# Mutations in a minibinder against an oak GRF-type domain-containing protein

The target was a GRF-type domain-containing protein from Quercus.

Target sequence: MDTPHQHRQPSTMSSSTSLRALGSPWIQFCHCGKRAPVKTSWTGENIGRRFWACEKYGVNDTCVYFVWLDPPTCARGRELLPLLREKVDSLEKEVAAAHAKEKKYSRALLFFTLSFIGFTWMNVFQIIG

Starting minibinder: YSWADLSPKARKAFIRWARRRYSPKDARRIIRDVRNGTLSPYKGEYYFNDYLEALPEDPELRQ

In silico complex, binder last:
Amino acid sequence: MDTPHQHRQPSTMSSSTSLRALGSPWIQFCHCGKRAPVKTSWTGENIGRRFWACEKYGVNDTCVYFVWLDPPTCARGRELLPLLREKVDSLEKEVAAAHAKEKKYSRALLFFTLSFIGFTWMNVFQIIG
Amino acid sequence: YSWADLSPKARKAFIRWARRRYSPKDARRIIRDVRNGTLSPYKGEYYFNDYLEALPEDPELRQ
């Protein structure tokens, strides 16, 4: 005999200032007894939505705790957040390219500097010697 | 998460997920970068959280 899954949030009056209990939804424990960390979705219709997942969720077969913290992402968020994500990706690529270019020029400068020093020392040696 | 934290079964599931989610070229790159630990913190969170979201929707990943 299965107990139906109950996902009803209690109806709370928004005008009530009674504290959300200290057993707030921000603290969740999985069946492995550890606090479930909060993570953020970065793709799909749930982009920007936070969830709890057990530390071992996705690591082994025995812990499957996964619960959404935030409500479904609003329509504006589903439109805007992927654009921002793509901009961040583009900027990370630009930064990586700039670092690679800087490293390349630094090596070239070092080679030219050492070659020039070596050439001048050879010429000095020839004049003295 | 890091690649070292994953069980062998979870590693296979992650690889399977990446190959379904991305092109063959991108999947190979992502798997290599995750295994080597060369991703920015943002990118690491991106791939692992996307994988975690897929697990409840696709039981074949857990096989």
């Amino acid at each position: 005999m299965d107990t139906p899954h109950q996902h009803r949030q209690p109806s709370t009056m928004s005008s009530s200032t009674s504290l959300r209990a200290l057993g707030s939804p921000w603290i969740q424990f999985c069946h492995c007894g550890k606090r479930a960390p909060v993570k953020t979705s970065w793709t799909g219709e749930n982009i920007g939505r936070r969830f709890w997942a057990c530390e071992k969720y996705g690591v082994n077969d025995t812990c499957v705790y996964f619960v959404w913290l935030d409500p479904p992402t609003c329509a504006r968020g589903r439109e805007l957040l992927p654009l921002l994500r793509e901009k961040v990706d583009s900027l990370e690529k630009e930064v990586a390219a700039a670092h690679a270019k800087e490293k390349k020029y630094s090596r070239a400068l070092l080679f030219f500097t050492l070659s020039f020093i070596g050439f001048t020392w050879m010429n000095v040696f020839q004049i003295i010697g | 998460y890091s690649w070292a934290d994953l069980s062998p079964k979870a590693r296979k599931a992650f690889i399977r997920w990446a190959r379904r989610r991305y092109s063959p070229k991108d999947a190979r790159r992502i798997i290599r970068d995750v295994r080597n630990g060369t991703l920015s913190p943002y990118k690491g969170e991106y791939y692992f959280n996307d994988y975690l979201e897929a697990l409840p929707e696709d039981p074949e990943l857990r096989q």

None of these binders was made or assayed; all structures and binding effects are predictions.

1. The first step was L6M/L52K/P56H. Binder loop residue Leu6 touched target Val59, while in helix 3, Leu52 lay against target Lys39 and Tyr57, and Pro56 against target Tyr57 and Phe66. Against the starting design, the variant won on predicted binding and became the parent. Met6 and Lys52 kept the old packing, Lys52 added hydrogen bonds to the target backbone at Cys54, Glu55 and Tyr57, and the His56 backbone bonded to target Tyr57. These bonds may have outweighed a lost salt bridge between binder Lys9 and target Asp61.

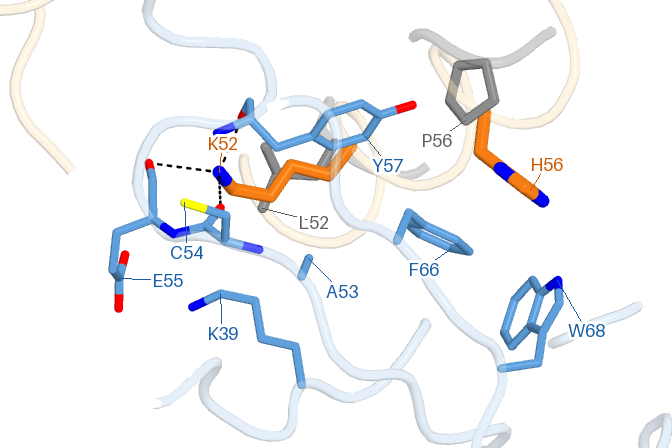
L52K/P56H near target Lys39, Tyr57 and Phe66, with old side chains gray, new ones orange and target residues blue. These views use one predicted model apiece and draw its polar contacts as dashes; only those that persist from model to model count as bonds in the text.

2. R21I/K43R changed Arg21 in helix 1, which grazed target Thr43, and Lys43 in helix 3, which paired with target Asp89. The target was predicted to find this a far looser partner than the parent. No reliable complex emerged, so the cause was unclear, although arginine preserved the charge at position 43.

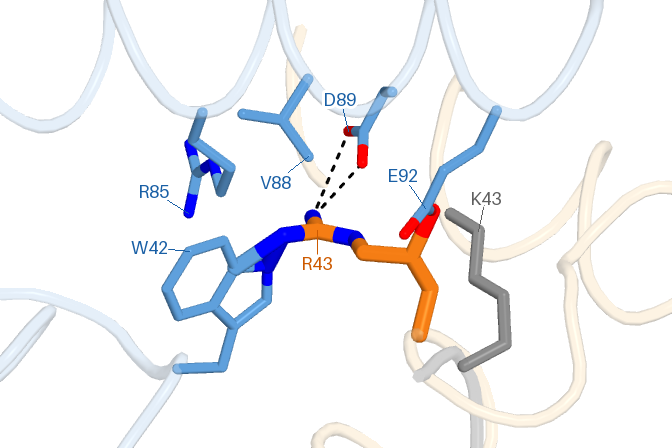
K43R beside target Arg85, Asp89 and Glu92.

3. Y46R/D50G/E53S altered helix 3, where Tyr46 touched target Trp42, Thr43 and Arg85, Asp50 hydrogen-bonded to target Trp42 and Thr43, and Glu53 to target Ser41 and Asn46. With these mutations in place, the modelled target was engaged far worse than by the parent. The binder's placement became uncertain, perhaps because shortening both acidic side chains removed their hydrogen bonds.

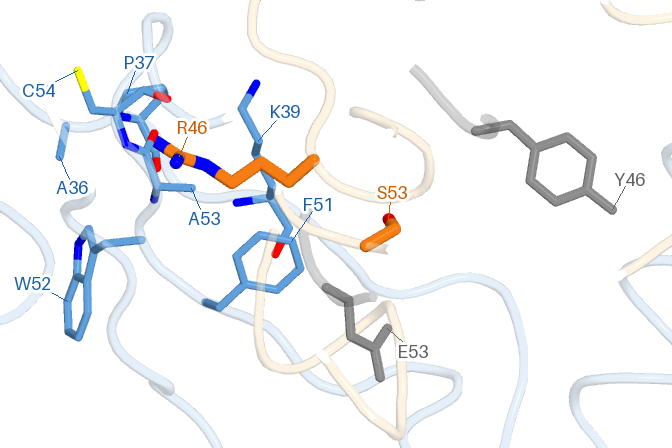
Y46R/E53S laid onto the parent's pose, with target Lys39, Phe51 and Trp52.

4. A10N/Y51F/L55N replaced Ala10 in helix 1, against target Val59, and two helix 3 residues: Tyr51, bonded to the target Gly58 backbone, and Leu55, against target Tyr57. The variant's computed affinity was far lower than the parent's. It had no dependable binding mode; removing a hydroxyl and making two nonpolar contacts polar could each have contributed.

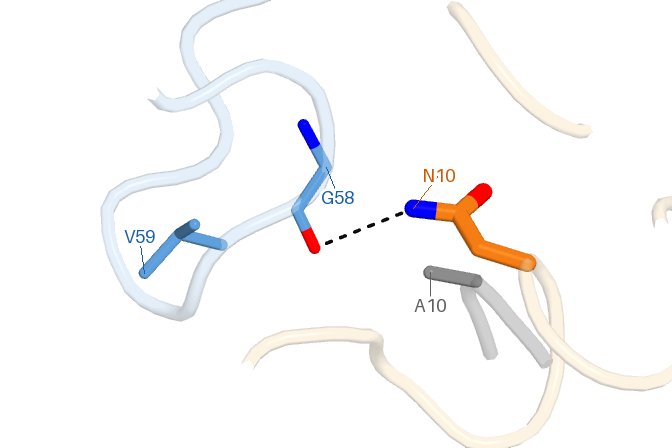
A10N beside target Gly58 and Val59.

5. Y51F/E53N removed the same hydroxyl and shortened Glu53, which reached target Ser41, Asn46 and Trp68. When evaluated, the pair badly hurt predicted binding. The new contacts could not be established, but phenylalanine cannot make the side-chain bond to target Gly58, and asparagine has less reach than glutamate.

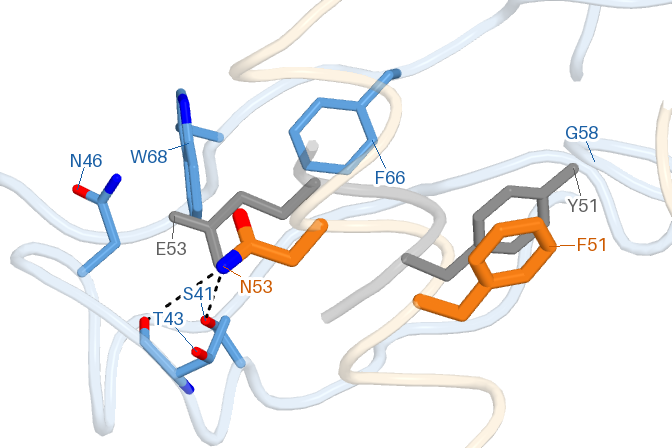
Y51F/E53N with target Ser41, Asn46, Gly58 and Trp68.

6. S7M/K43N changed loop residue Ser7, bonded backbone to backbone with target Val59, and Lys43, the partner of target Asp89. Against the parent, it lost heavily on predicted binding. No clear arrangement was found, and removal of the salt bridge was one plausible cause.

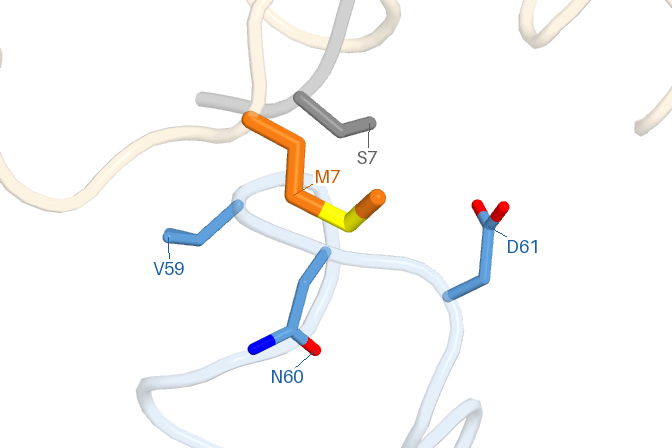
S7M beside target Val59, Asn60 and Asp61.

7. S7A/K43L/R62H altered those two contacts again, along with loop residue Arg62, which paired with target Asp61. The target was expected to find this a much looser partner. The complex was poorly defined, possibly because two positive charges facing target carboxylates had gone.

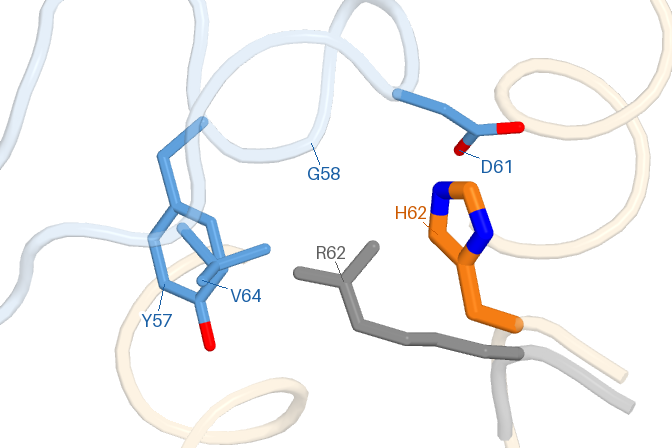
R62H near target Asp61 and Val64.

8. K52L/A54G restored leucine in helix 3, where Lys52 had bonded to the target backbone, and replaced Ala54, which had no lasting contact. With this pair in place, the modelled target was engaged far better, and the variant became the parent. Leu52 lay against target Lys39, Tyr57 and now Phe51, suggesting that nonpolar packing suited this aromatic patch better than a charged hydrogen-bond donor. Step 1 may therefore have succeeded despite its lysine, although the share owed to Gly54, still without a contact, was unknown.

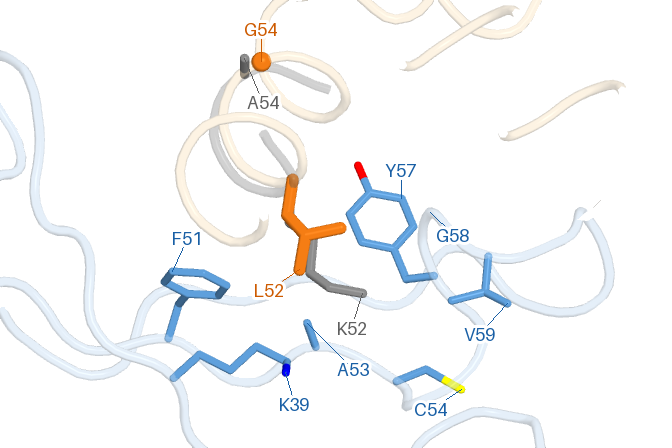
K52L/A54G with target Lys39, Phe51 and Tyr57.

9. Y42K/H56I changed both ends of helix 3. Binder Tyr42 rested on target Trp42, Val88 and Glu92 and bonded to Asp89, while binder His56 met target Tyr57 and Phe66. Predicted affinity was far lower than the parent's. Lys42 made only a salt bridge to target Glu92, which lost its bond to binder Ser40; Ile56 touched both aromatics but lacked the backbone bond. An ion pair apparently could not repay the lost ring packing and hydrogen bonds.

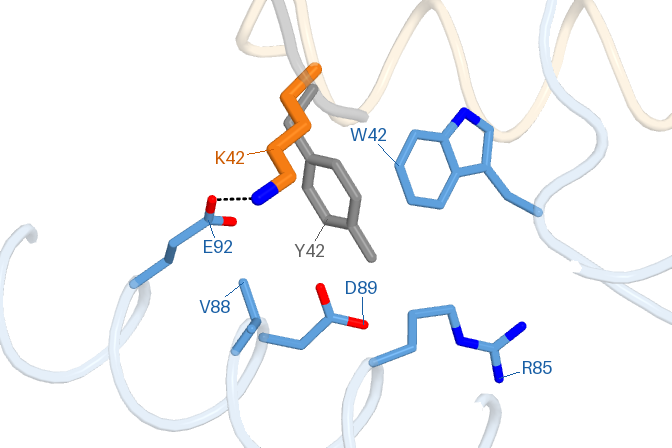
Y42K among target Trp42, Val88, Asp89 and Glu92.

10. S40Y/Y46W/E53L replaced loop residue Ser40, bonded to target Glu92; Tyr46, against target Trp42, Thr43 and Arg85; and Glu53, bonded to target Ser41 amid Phe51, Phe66 and Trp68. The combination greatly hurt computed binding. Without a trustworthy structure, crowding by the larger rings and loss of the glutamate's bond remained conjectures.

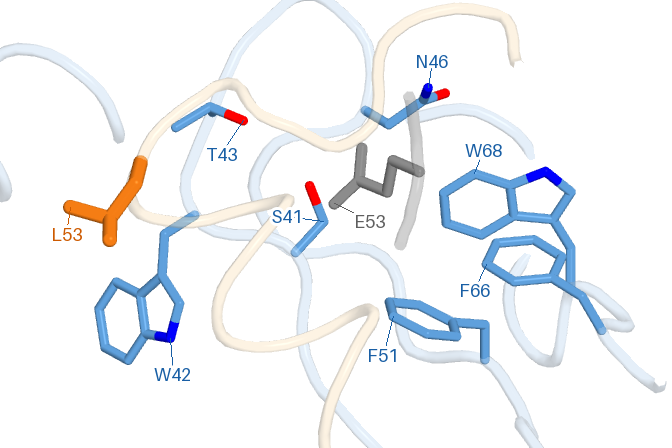
E53L laid onto the parent's pose, with target Ser41, Phe51, Phe66 and Trp68.

11. S7T/R21H/N49L changed Ser7, beside target Val59 and Asn60; Arg21, skimming target Thr43 and Gly44; and Asn49 in helix 3, bonded to the target Thr40 backbone. Against the parent, it was predicted to lose by a wide margin. The binder could not be placed reliably, perhaps partly because leucine cannot reproduce the amide's hydrogen bond.

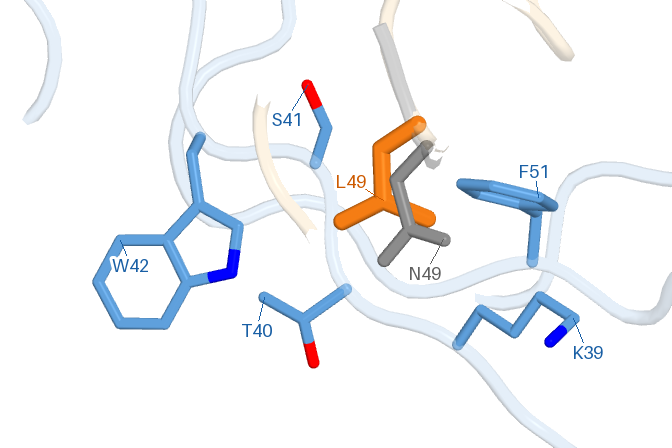
N49L laid onto the parent's pose, with target Lys39, Thr40 and Phe51.

12. Y51F/H56L altered Tyr51, bonded to target Gly58, and His56, against target Tyr57 and Phe66. The target was predicted to find this a far looser partner, and the geometry was unresolved. All three variants carrying Y51F had now fared badly, which implicated the hydroxyl without isolating it.

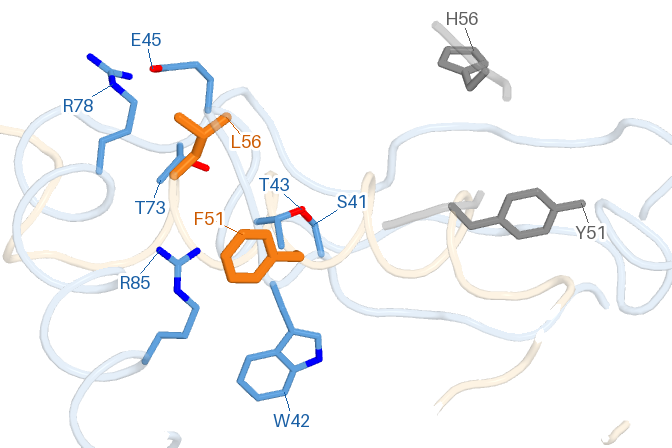
Y51F/H56L laid onto the parent's pose, with target Ser41, Trp42 and Thr43.

13. Y46F/L55K changed Tyr46, beside target Trp42, Thr43 and Arg85, and Leu55, on target Tyr57. With both in place, modelled engagement was far worse than the parent's. No convincing complex resulted. As in step 4, a polar residue had replaced Leu55, hinting that the target ring favored a nonpolar neighbor.

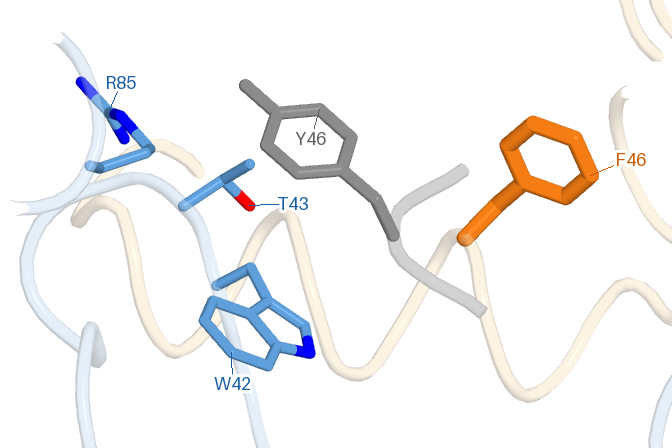
Y46F laid onto the parent's pose, with target Trp42, Thr43 and Arg85.

14. F48W/L55R/E57D replaced Leu55 again, together with two marginal helix 3 contacts: Phe48, near target Tyr57 to Val59, and Glu57, near target Asn46. Expected affinity was much lower than the parent's. The interface was indeterminate, but loss of the leucine was again a reasonable suspect.

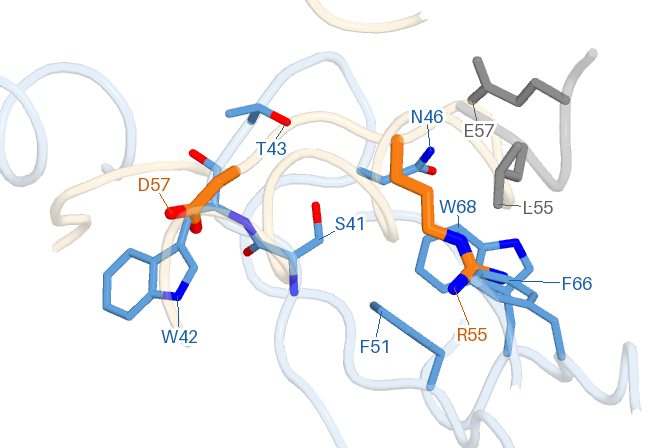
L55R/E57D laid onto the parent's pose, with target Asn46, Phe66 and Trp68.

15. M6S/E53K shortened Met6, on target Val59, and reversed the charge of Glu53, which bonded to target Ser41. Evaluation showed that it severely hurt predicted binding. No firm placement emerged; lysine cannot accept a hydrogen bond as glutamate does, and serine offers little packing, so either might have mattered.

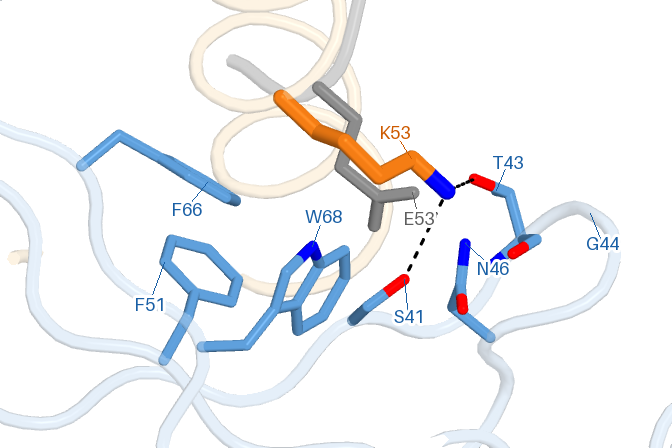
E53K among target Ser41, Phe51, Phe66 and Trp68.

16. Y1W/Y46E changed terminal Tyr1, by then without a stable contact, and Tyr46, against target Trp42, Thr43 and Arg85. The variant roughly tied on predicted binding, and the parent was retained. Trp1 stayed unengaged, while Glu46 touched target Trp42 and formed a salt bridge with Arg85. That gain may have been offset by binder Tyr42 losing its contacts with target Trp42, Val88 and Asp89.

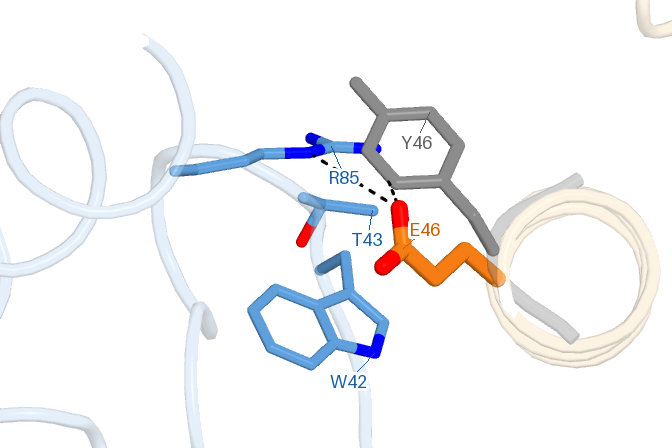
Y46E beside target Trp42, Thr43 and Arg85.

17. Y1M/F48W replaced the unengaged Tyr1 and also Phe48, which only brushed target Tyr57 to Val59. The target was predicted to find this a tighter partner, and it became the parent. Met1 reached target Val59, and Trp48 settled against target Gly58 and Val59. Fuller nonpolar coverage of that loop probably helped, and F48W now seemed an unlikely sole cause of the loss in step 14.

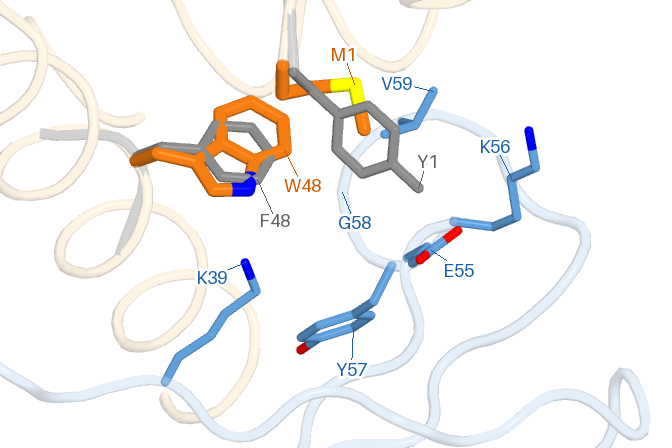
Y1M/F48W with target Tyr57, Gly58 and Val59.

18. S7H/S40Q enlarged two loop serines: Ser7, bonded to the target Val59 backbone, and Ser40, bonded to target Glu92. With these in place, the modelled target was engaged far worse than by the parent. The binding mode was uncertain, but longer side chains may not have fitted these close-range hydrogen bonds.

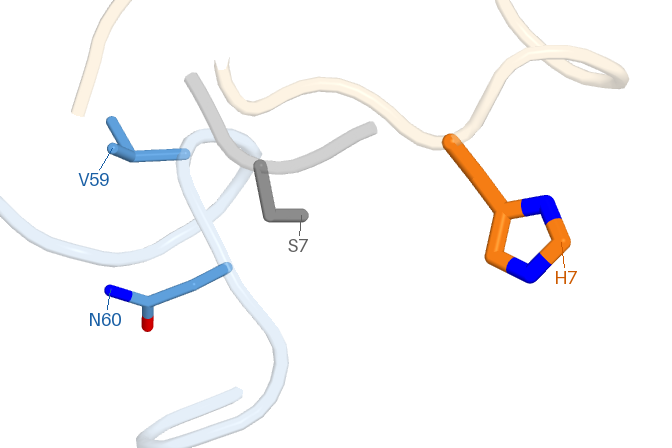
S7H laid onto the parent's pose, with target Val59 and Asn60.

19. E45R/Y46R changed Glu45 in helix 3, at the fringe of target Thr40 and Trp42, and Tyr46, against target Trp42, Thr43 and Arg85. Computed affinity was about the same, so the parent stood. Arg45 made no persistent contact. Arg46 touched target Trp42 and Arg85 and paired with Asp89, an attraction perhaps cancelled by repulsion from Arg85. This tolerance pointed toward D50G/E53S as the likelier trouble in step 3.

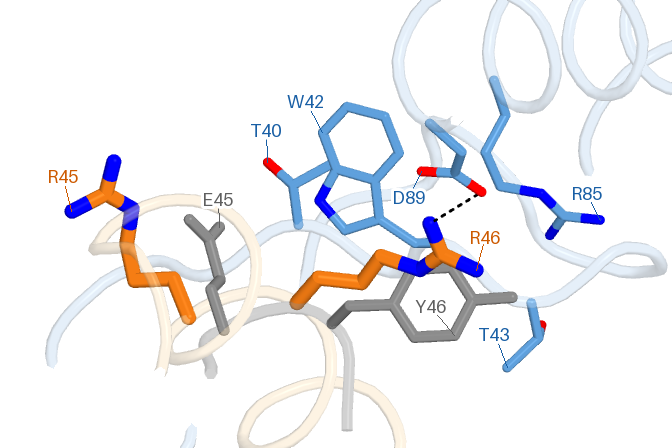
E45R/Y46R with target Trp42, Arg85 and Asp89.

The best design came from step 17. It carried Y1M/L6M/F48W/A54G/P56H and was predicted to bind far better than the starting design, through a confidently modelled interface.

Final sequence: MSWADMSPKARKAFIRWARRRYSPKDARRIIRDVRNGTLSPYKGEYYWNDYLEGLHEDPELRQ

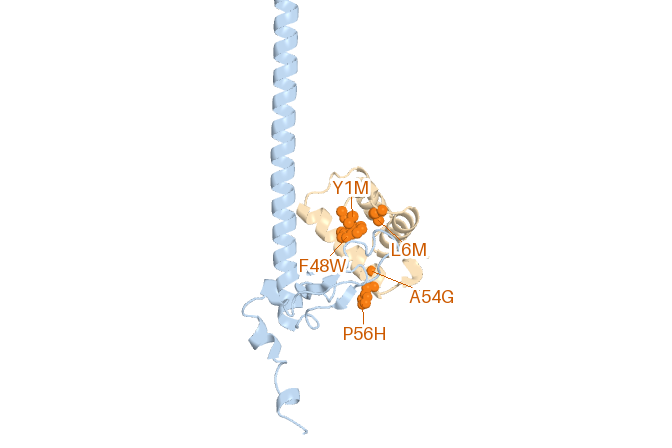
The final complex, with the target pale blue, the binder pale orange and side chains differing from the start as orange spheres.

The predictions favored an interface carried by binder helix 3, with nonpolar side chains along the target's Tyr57 to Val59 loop: Leu52, Leu55 and Trp48, joined by terminal Met1. They also favored hydrogen bonds from binder Asn49, Asp50, Tyr51, Glu53 and the His56 backbone to target Thr40, Thr43, Gly58, Ser41 and Tyr57, respectively. Facing the target helix, the preferred binder residues were aromatic Tyr42 and cationic Lys43, while small serines suited loop positions 7 and 40. Binder position 46 accepted either charge without net gain.

The changes to avoid appeared to be polar residues at binder position 55, loss of the Tyr51 hydroxyl or the Tyr42 ring, and replacement of Ser7, Ser40, Lys43 or Glu53. Because every step combined mutations, each of these preferences remained an inference.